# Mutations in a nanobody against an Alteromonas TonB C-terminal domain-containing protein

The target, a TonB C-terminal domain-containing protein from Alteromonas: MKYAFLASVFTLLSFNVHAVDVFGAVEITHLSPEKAERIWEREKQVMPRSPKAMAMKSVRGCSVFKFDVTEEGKVKNLELVSSLPEAKHFKPVKKLIKGWDWKVIEGKAKANEQKLVRLDFCMNRESSESVEAQCKAQTQLACE

The starting nanobody (VHH): EVQLVESGGGLVQAGGSLRLSCVASGITSPLYLLAWYRQPPGNERDWVATIYRKVTFYADSVKGRFTVSRDNAKNTLYLQMNSLEPEDTATYYCWDYGHQIWGQGTLVTVSS

Predicted starting complex, target first:
Amino acid sequence: MKYAFLASVFTLLSFNVHAVDVFGAVEITHLSPEKAERIWEREKQVMPRSPKAMAMKSVRGCSVFKFDVTEEGKVKNLELVSSLPEAKHFKPVKKLIKGWDWKVIEGKAKANEQKLVRLDFCMNRESSESVEAQCKAQTQLACE
Amino acid sequence: EVQLVESGGGLVQAGGSLRLSCVASGITSPLYLLAWYRQPPGNERDWVATIYRKVTFYADSVKGRFTVSRDNAKNTLYLQMNSLEPEDTATYYCWDYGHQIWGQGTLVTVSS
């Protein structure tokens, strides 16, 4: 939904329809541990959508979290380590992370694993392909 | 161009200690995630430790014996290695995630 309020407040003589597609992307970057050392991975590898509260406010940027995945596969000690913009914008990401289901990587034994995970949230008005590329590139920039 | 230079490697007896340094030069943007890796002779490069801000992570094989730290004023990453074992013999490399660059490595040899 883009415009409707002002267009509807204008008399219907307005020709300015501002229905502009907004494309979003989320990237998850597993900063630590290194891939060979990982014990736990998300059960579903599909990229999550932005939390509704963040999408409604057009929040863009990045956040870095540290947490444990316990030997029972549960998230504990979840902490926002850094973000850009400020931390208040990324509070909904905690619930997103706590909702992930975890499975043990084939060949690994269950154990507690501390993780450092970065999430990037990107939006543009070009295309799904463009915003995905933008978001992948954004993951290489400092998040603070 | 950002460059990373490791130093502090050498020959040490088992049970000894060494401190490695990695100095970054040509910095035009802040360093953010830094790591140590090592490559034992004839083997693949293995992750050792990561530091992001004040948060540190260690491979199980070095936990409790190695400490990673950084001095942002000097753009320097450190690895304090205590209680060294022959299995710690490797070329040690620093890694800068933000610029996607490696140092050239410093050789650590631990004799029994």

Both chains are numbered sequentially, without an antibody scheme. Target residues are labelled as such, and all others belong to the nanobody. All structures and effects come from a computational model and are plausible but unmeasured.

The site consists mainly of strands and loops. In the starting design, the first reference, CDR2 covers target Val64, Val81, Ser82 and Leu116. CDR1 reaches target Arg118, Leu141 and Ala142 and joins CDR3 at target Leu31, while the framework meets target Glu34 and Glu37.

Design 1. Predicted binding by the Y32F/Y52F/Y97F variant trails that of the reference. All three rings still make contact, but position 32 loses its hydrogen bond to target Arg118, and position 52 loses those to target Ser82 and the target Cys143 backbone. At least one hydroxyl probably matters, though the mutations cannot be separated.

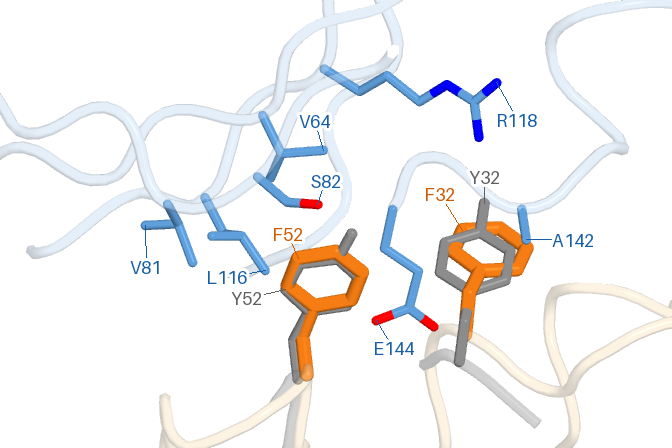
Y52F and Y32F near target Ser82, Arg118 and Ala142, with old side chains gray, new ones orange and target residues blue. Only one of the repeated predictions is pictured each time, with dashes for its possible hydrogen bonds; the text goes by what most predictions agree on, which may be fewer bonds.

Design 2. Versus the reference, the Y32G/Y52R variant is predicted to be a far weaker binder. It cannot be placed reliably on the target. Glycine removes a CDR1 ring, and arginine would bring a charge to nonpolar target Val64, Val81 and Leu116; either could be responsible.

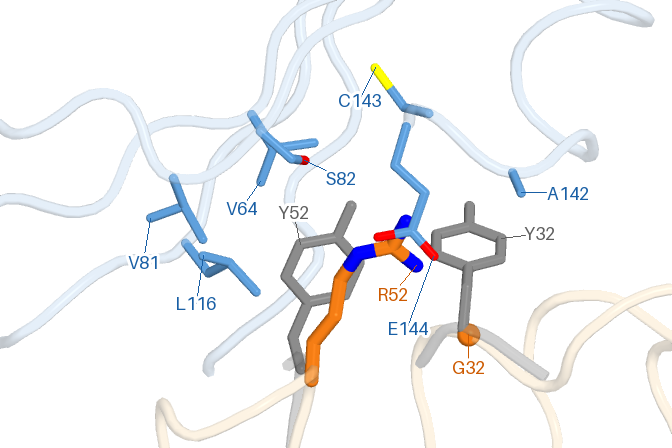
Y52R and Y32G, overlaid on the reference pose, near target Val64, Leu116 and Ala142.

Design 3. Following L33Y/Y97R/G98N, modelled binding is greatly enhanced, and this design becomes the reference. Tyr33 in CDR1 keeps leucine's contact with target Leu31 and adds a hydrogen bond to its backbone. Arg97 in CDR3 also stays against target Leu31 and bonds to the target Thr139 backbone, despite the nearby positive charge of target Arg118. Asn98, like glycine, only grazes the surface, and the Asp60 backbone gains a bond to target Glu37. The added hydrogen bonds may contribute, but no single mutation can be credited.

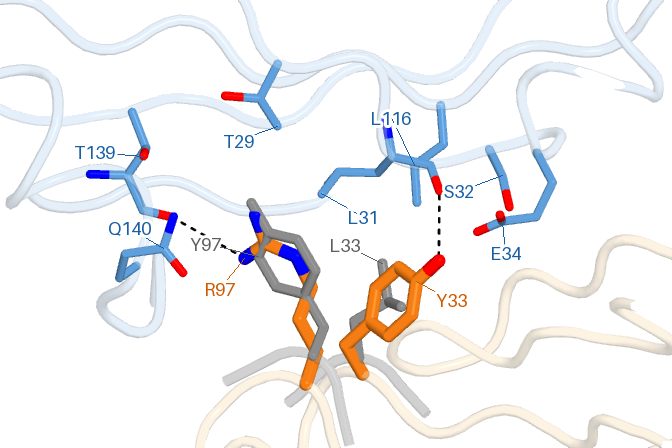
Y97R and L33Y near target Leu31, Glu34 and Thr139.

Design 4. Computed binding by the Y33V variant surpasses that of the reference, which it replaces. Valine gives up the backbone hydrogen bond but still touches target Leu31. Tyr32 regains its bond to target Arg118, Trp95 bonds to target Glu34, and Tyr37 switches from target Glu34 to target Glu37. A compact side chain may let these neighbours settle more favorably.

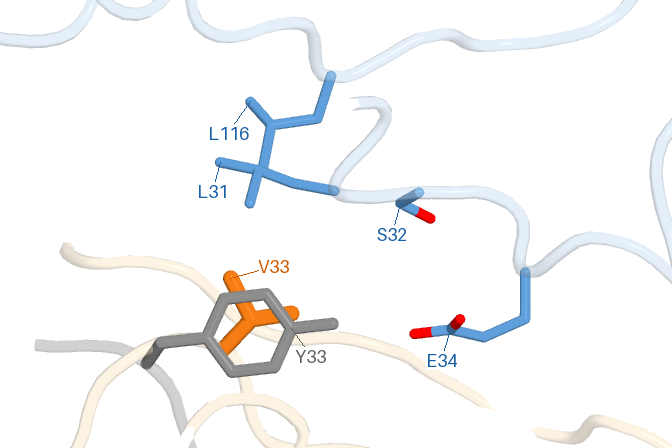
Y33V near target Leu31, Ser32 and Glu34.

Design 5. Against the reference, the P30I variant is expected to bind about equally well and is not retained. Pro30 in CDR1 has no stable contact. Isoleucine reaches target Ala142 as Tyr32 loses it, apparently an even exchange.

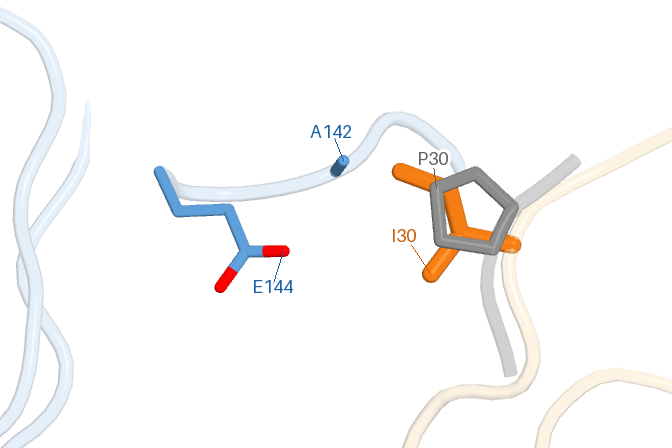
P30I near target Ala142 and Glu144.

Design 6. After Y52W/R53N/F57D, predicted binding is sharply reduced. No dependable pose emerges. The mutations enlarge the ring at 52, remove the charge pairing Arg53 with target Glu144, and substitute an acid for the ring lying against target Ser32, Gln114, Lys115 and Leu116. Any of these could disrupt CDR2.

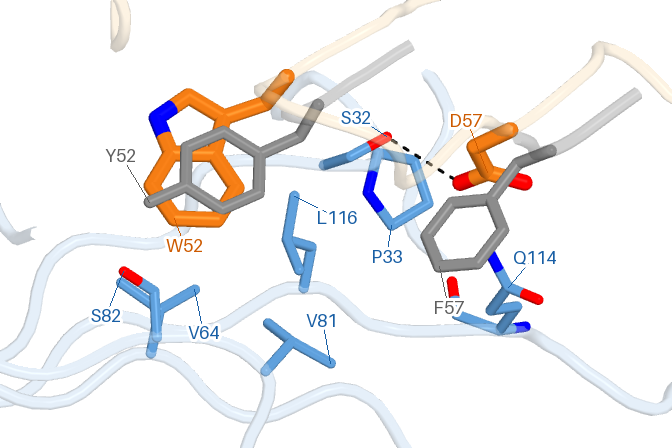
Y52W and F57D near target Val64, Val81, Gln114 and Leu116.

Design 7. Modelled binding by the P30I/Y32N variant resembles that of the reference, which stands. Neither new residue holds a contact, so position 32 loses target Arg118 and Ala142; the Trp95 bond to target Glu34 also disappears. These interactions seem dispensable here.

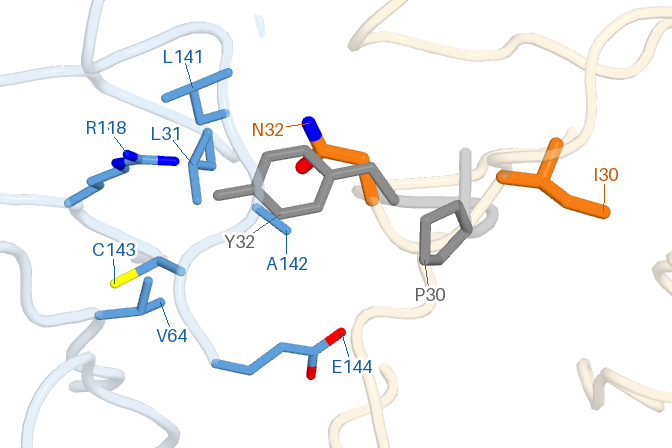
Y32N and P30I near target Arg118, Leu141 and Ala142.

Design 8. Versus the reference, the F57Q variant is predicted to be the weaker binder. Glutamine hydrogen-bonds to target Ser32 and still touches target Gln114, but no longer covers target Lys115 or Leu116. The polar bond apparently cannot replace the ring's broad nonpolar contact.

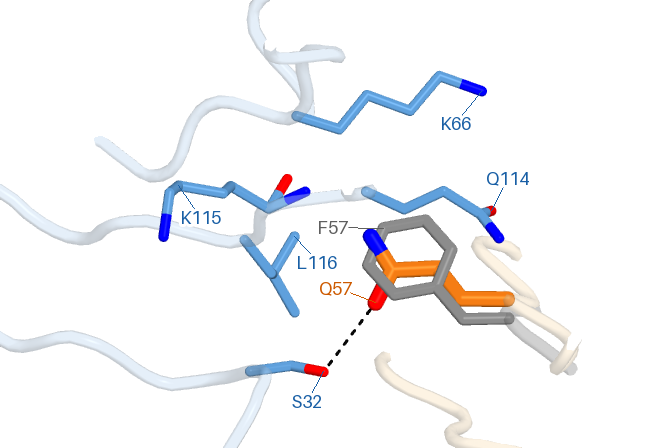
F57Q near target Ser32, Gln114, Lys115 and Leu116.

Design 9. Following Y32L/Y52L, computed binding falls steeply. The pose is too uncertain to assign contacts. Since position 32 tolerates losing its ring in design 7, the likelier cause is Leu52, which is hydrophobic but lacks both a flat ring and a hydroxyl for target Ser82.

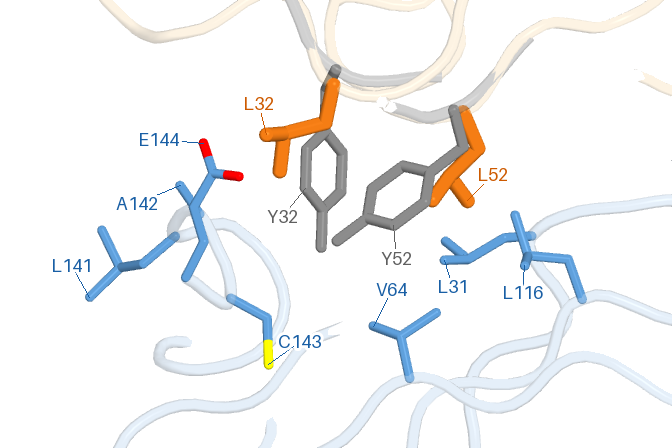
Y52L and Y32L, overlaid on the reference pose, near target Val64, Leu116 and Ala142.

Design 10. Predicted binding by the V33Y/L34M/V55I variant falls short of the reference. Met34, like leucine, has no lasting contact, and Ile55 meets target Lys66 and Val81 as valine does. Tyr33 restores its bond to the target Leu31 backbone, but the pose shifts and the hydrogen bonds gained in design 4 vanish. This reversal points to Tyr33 as the probable cause.

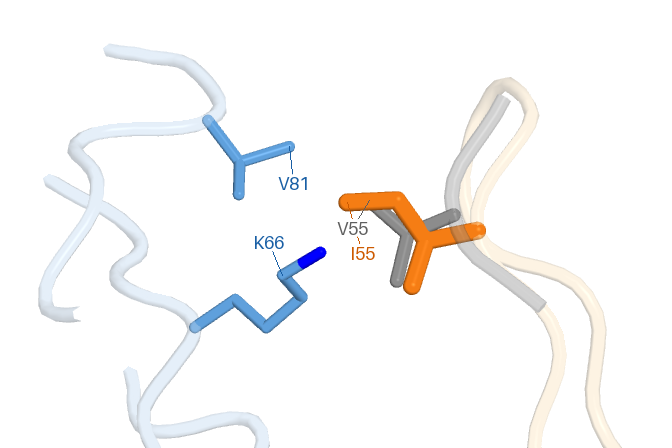
V55I near target Lys66 and Val81.

Design 11. Compared with the reference, the V33L/R53F/R97W variant is expected to be a much weaker binder. In the reference, Arg53 forms a salt bridge with target Glu144, while Arg97 forms one with target Glu34 and bonds to the target His30 backbone. In a shifted pose, Phe53 merely rests against target Ala142 and Glu144, and Trp97 against target Thr29 and Leu31. Leu33 retains target Leu31. The lost charge pairs plausibly explain the decline.

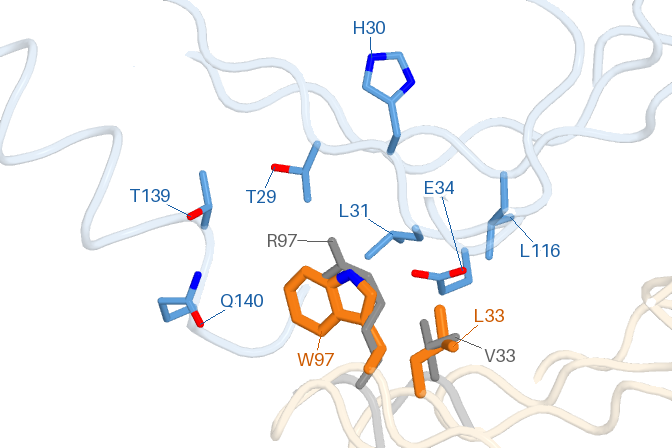
R97W and V33L near target Thr29, His30, Leu31 and Glu34.

Design 12. With V33I/Y52I/F57I, modelled binding is greatly reduced. Ile33 still meets target Leu31, but Ile52 loses target Val81 and Ser82, and Ile57 loses target Ser32. Hydrogen bonds also rearrange elsewhere. Branched aliphatic side chains appear unable to span the surface that the CDR2 rings cover.

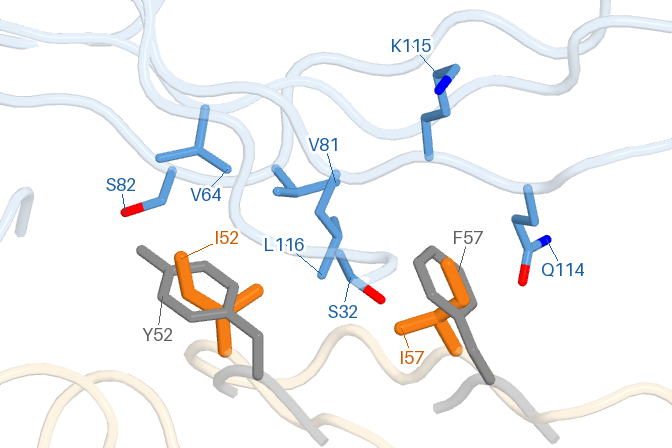
Y52I and F57I near target Ser32, Val64, Val81, Ser82 and Leu116.

Design 13. Computed binding by the L34M variant is close to that of the reference, and leucine stays. Neither side chain engages the target consistently. The Trp95 bond to target Glu34 is again lost without evident cost.

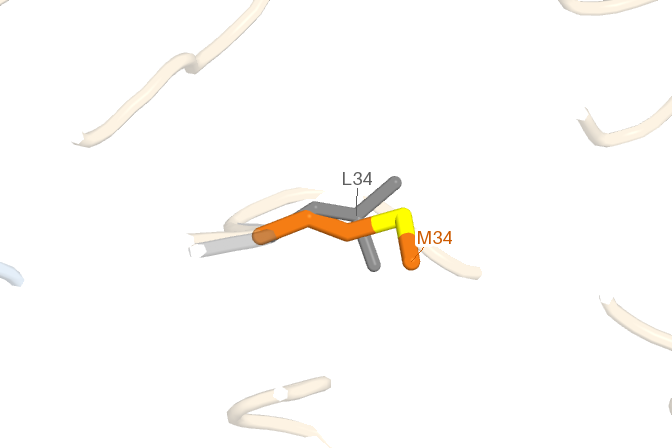
L34M, with no target residue near enough to draw.

Design 14. Versus the reference, the P30I/L34M variant is predicted to be a comparable binder and is not adopted. Ile30 only brushes target Ala142, and Met34 makes no stable contact. The two neutral mutations remain neutral together.

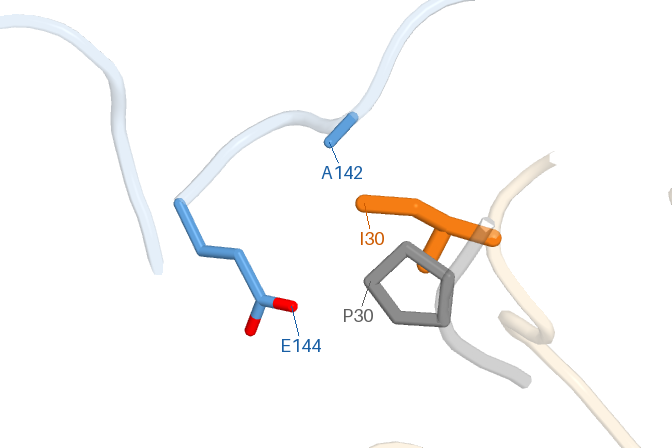
P30I beside target Ala142 and Glu144.

Design 15. Following V33H/R97Y, predicted binding drops sharply. His33 keeps contact with target Leu31. Tyr97 hydrogen-bonds to target Glu34 but forfeits the salt bridge and arginine's contacts with target His30 and Leu31. The bonds gained in design 4 also disappear, so both the ring at 33 and the missing charge at 97 may contribute.

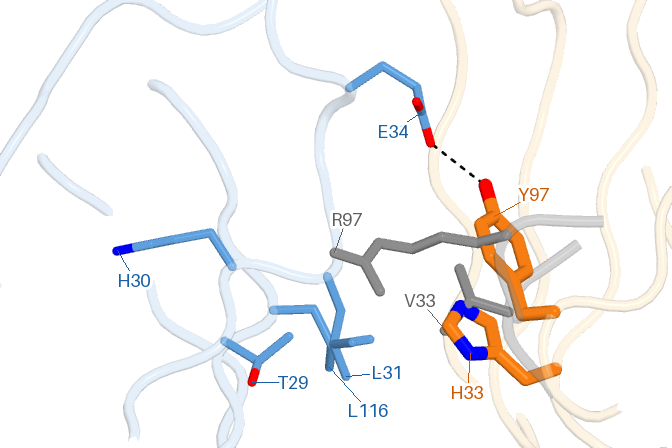
R97Y and V33H near target His30, Leu31 and Glu34.

Design 16. Modelled binding by the P30G/Y32F variant exceeds that of the reference, and both mutations are kept. Phe32 loses the hydrogen bond to target Arg118 but contacts target Leu141 as well as target Ala142. The Tyr37 and Trp95 bonds to the target glutamates also lapse. Gly30, like proline, has no persistent contact, though its flexibility may help seat the ring on this nonpolar patch. Neither mutation is tested alone.

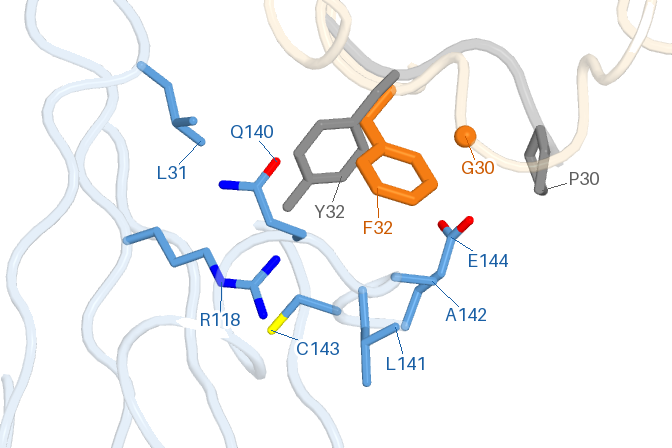
Y32F and P30G near target Arg118, Leu141 and Ala142.

Design 16 is the best overall. It carries P30G, Y32F, L33V, Y97R and G98N, has a confidently modelled interface, and is predicted to bind far better than the starting nanobody.

Its sequence: EVQLVESGGGLVQAGGSLRLSCVASGITSGLFVLAWYRQPPGNERDWVATIYRKVTFYADSVKGRFTVSRDNAKNTLYLQMNSLEPEDTATYYCWDRNHQIWGQGTLVTVSS

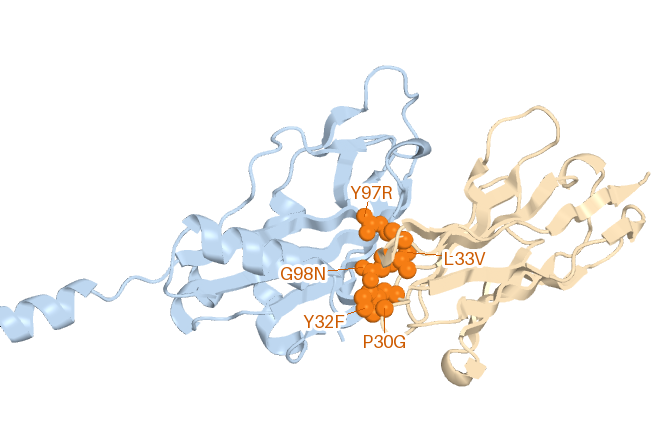
The final complex, with the target pale blue, the nanobody pale orange and side chains that differ from the start as orange spheres.

For this target, the predictions favor an aromatic CDR2 core: Tyr52 against target Val64, Val81 and Leu116, hydrogen-bonded to target Ser82, and Phe57 across target Ser32 and Gln114 to Leu116. They also favor flanking positive charges, with Arg53 pairing with target Glu144 and Arg97 with target Glu34. Of these four positions, only 57 is tested by a single mutation.

Nonpolar contacts complete the preferred interface: compact Val33 on target Leu31, Phe32 (alongside Gly30) on target Leu141 and Ala142, and Val55 on target Lys66 and Val81. Framework Trp47 rests against target Glu37, and positions 30, 32 and 34 tolerate some variation. The predictions argue against polar or aliphatic replacements for the CDR2 rings, neutral replacements for either arginine, and a bulky ring in place of Val33, even where the change adds a hydrogen bond.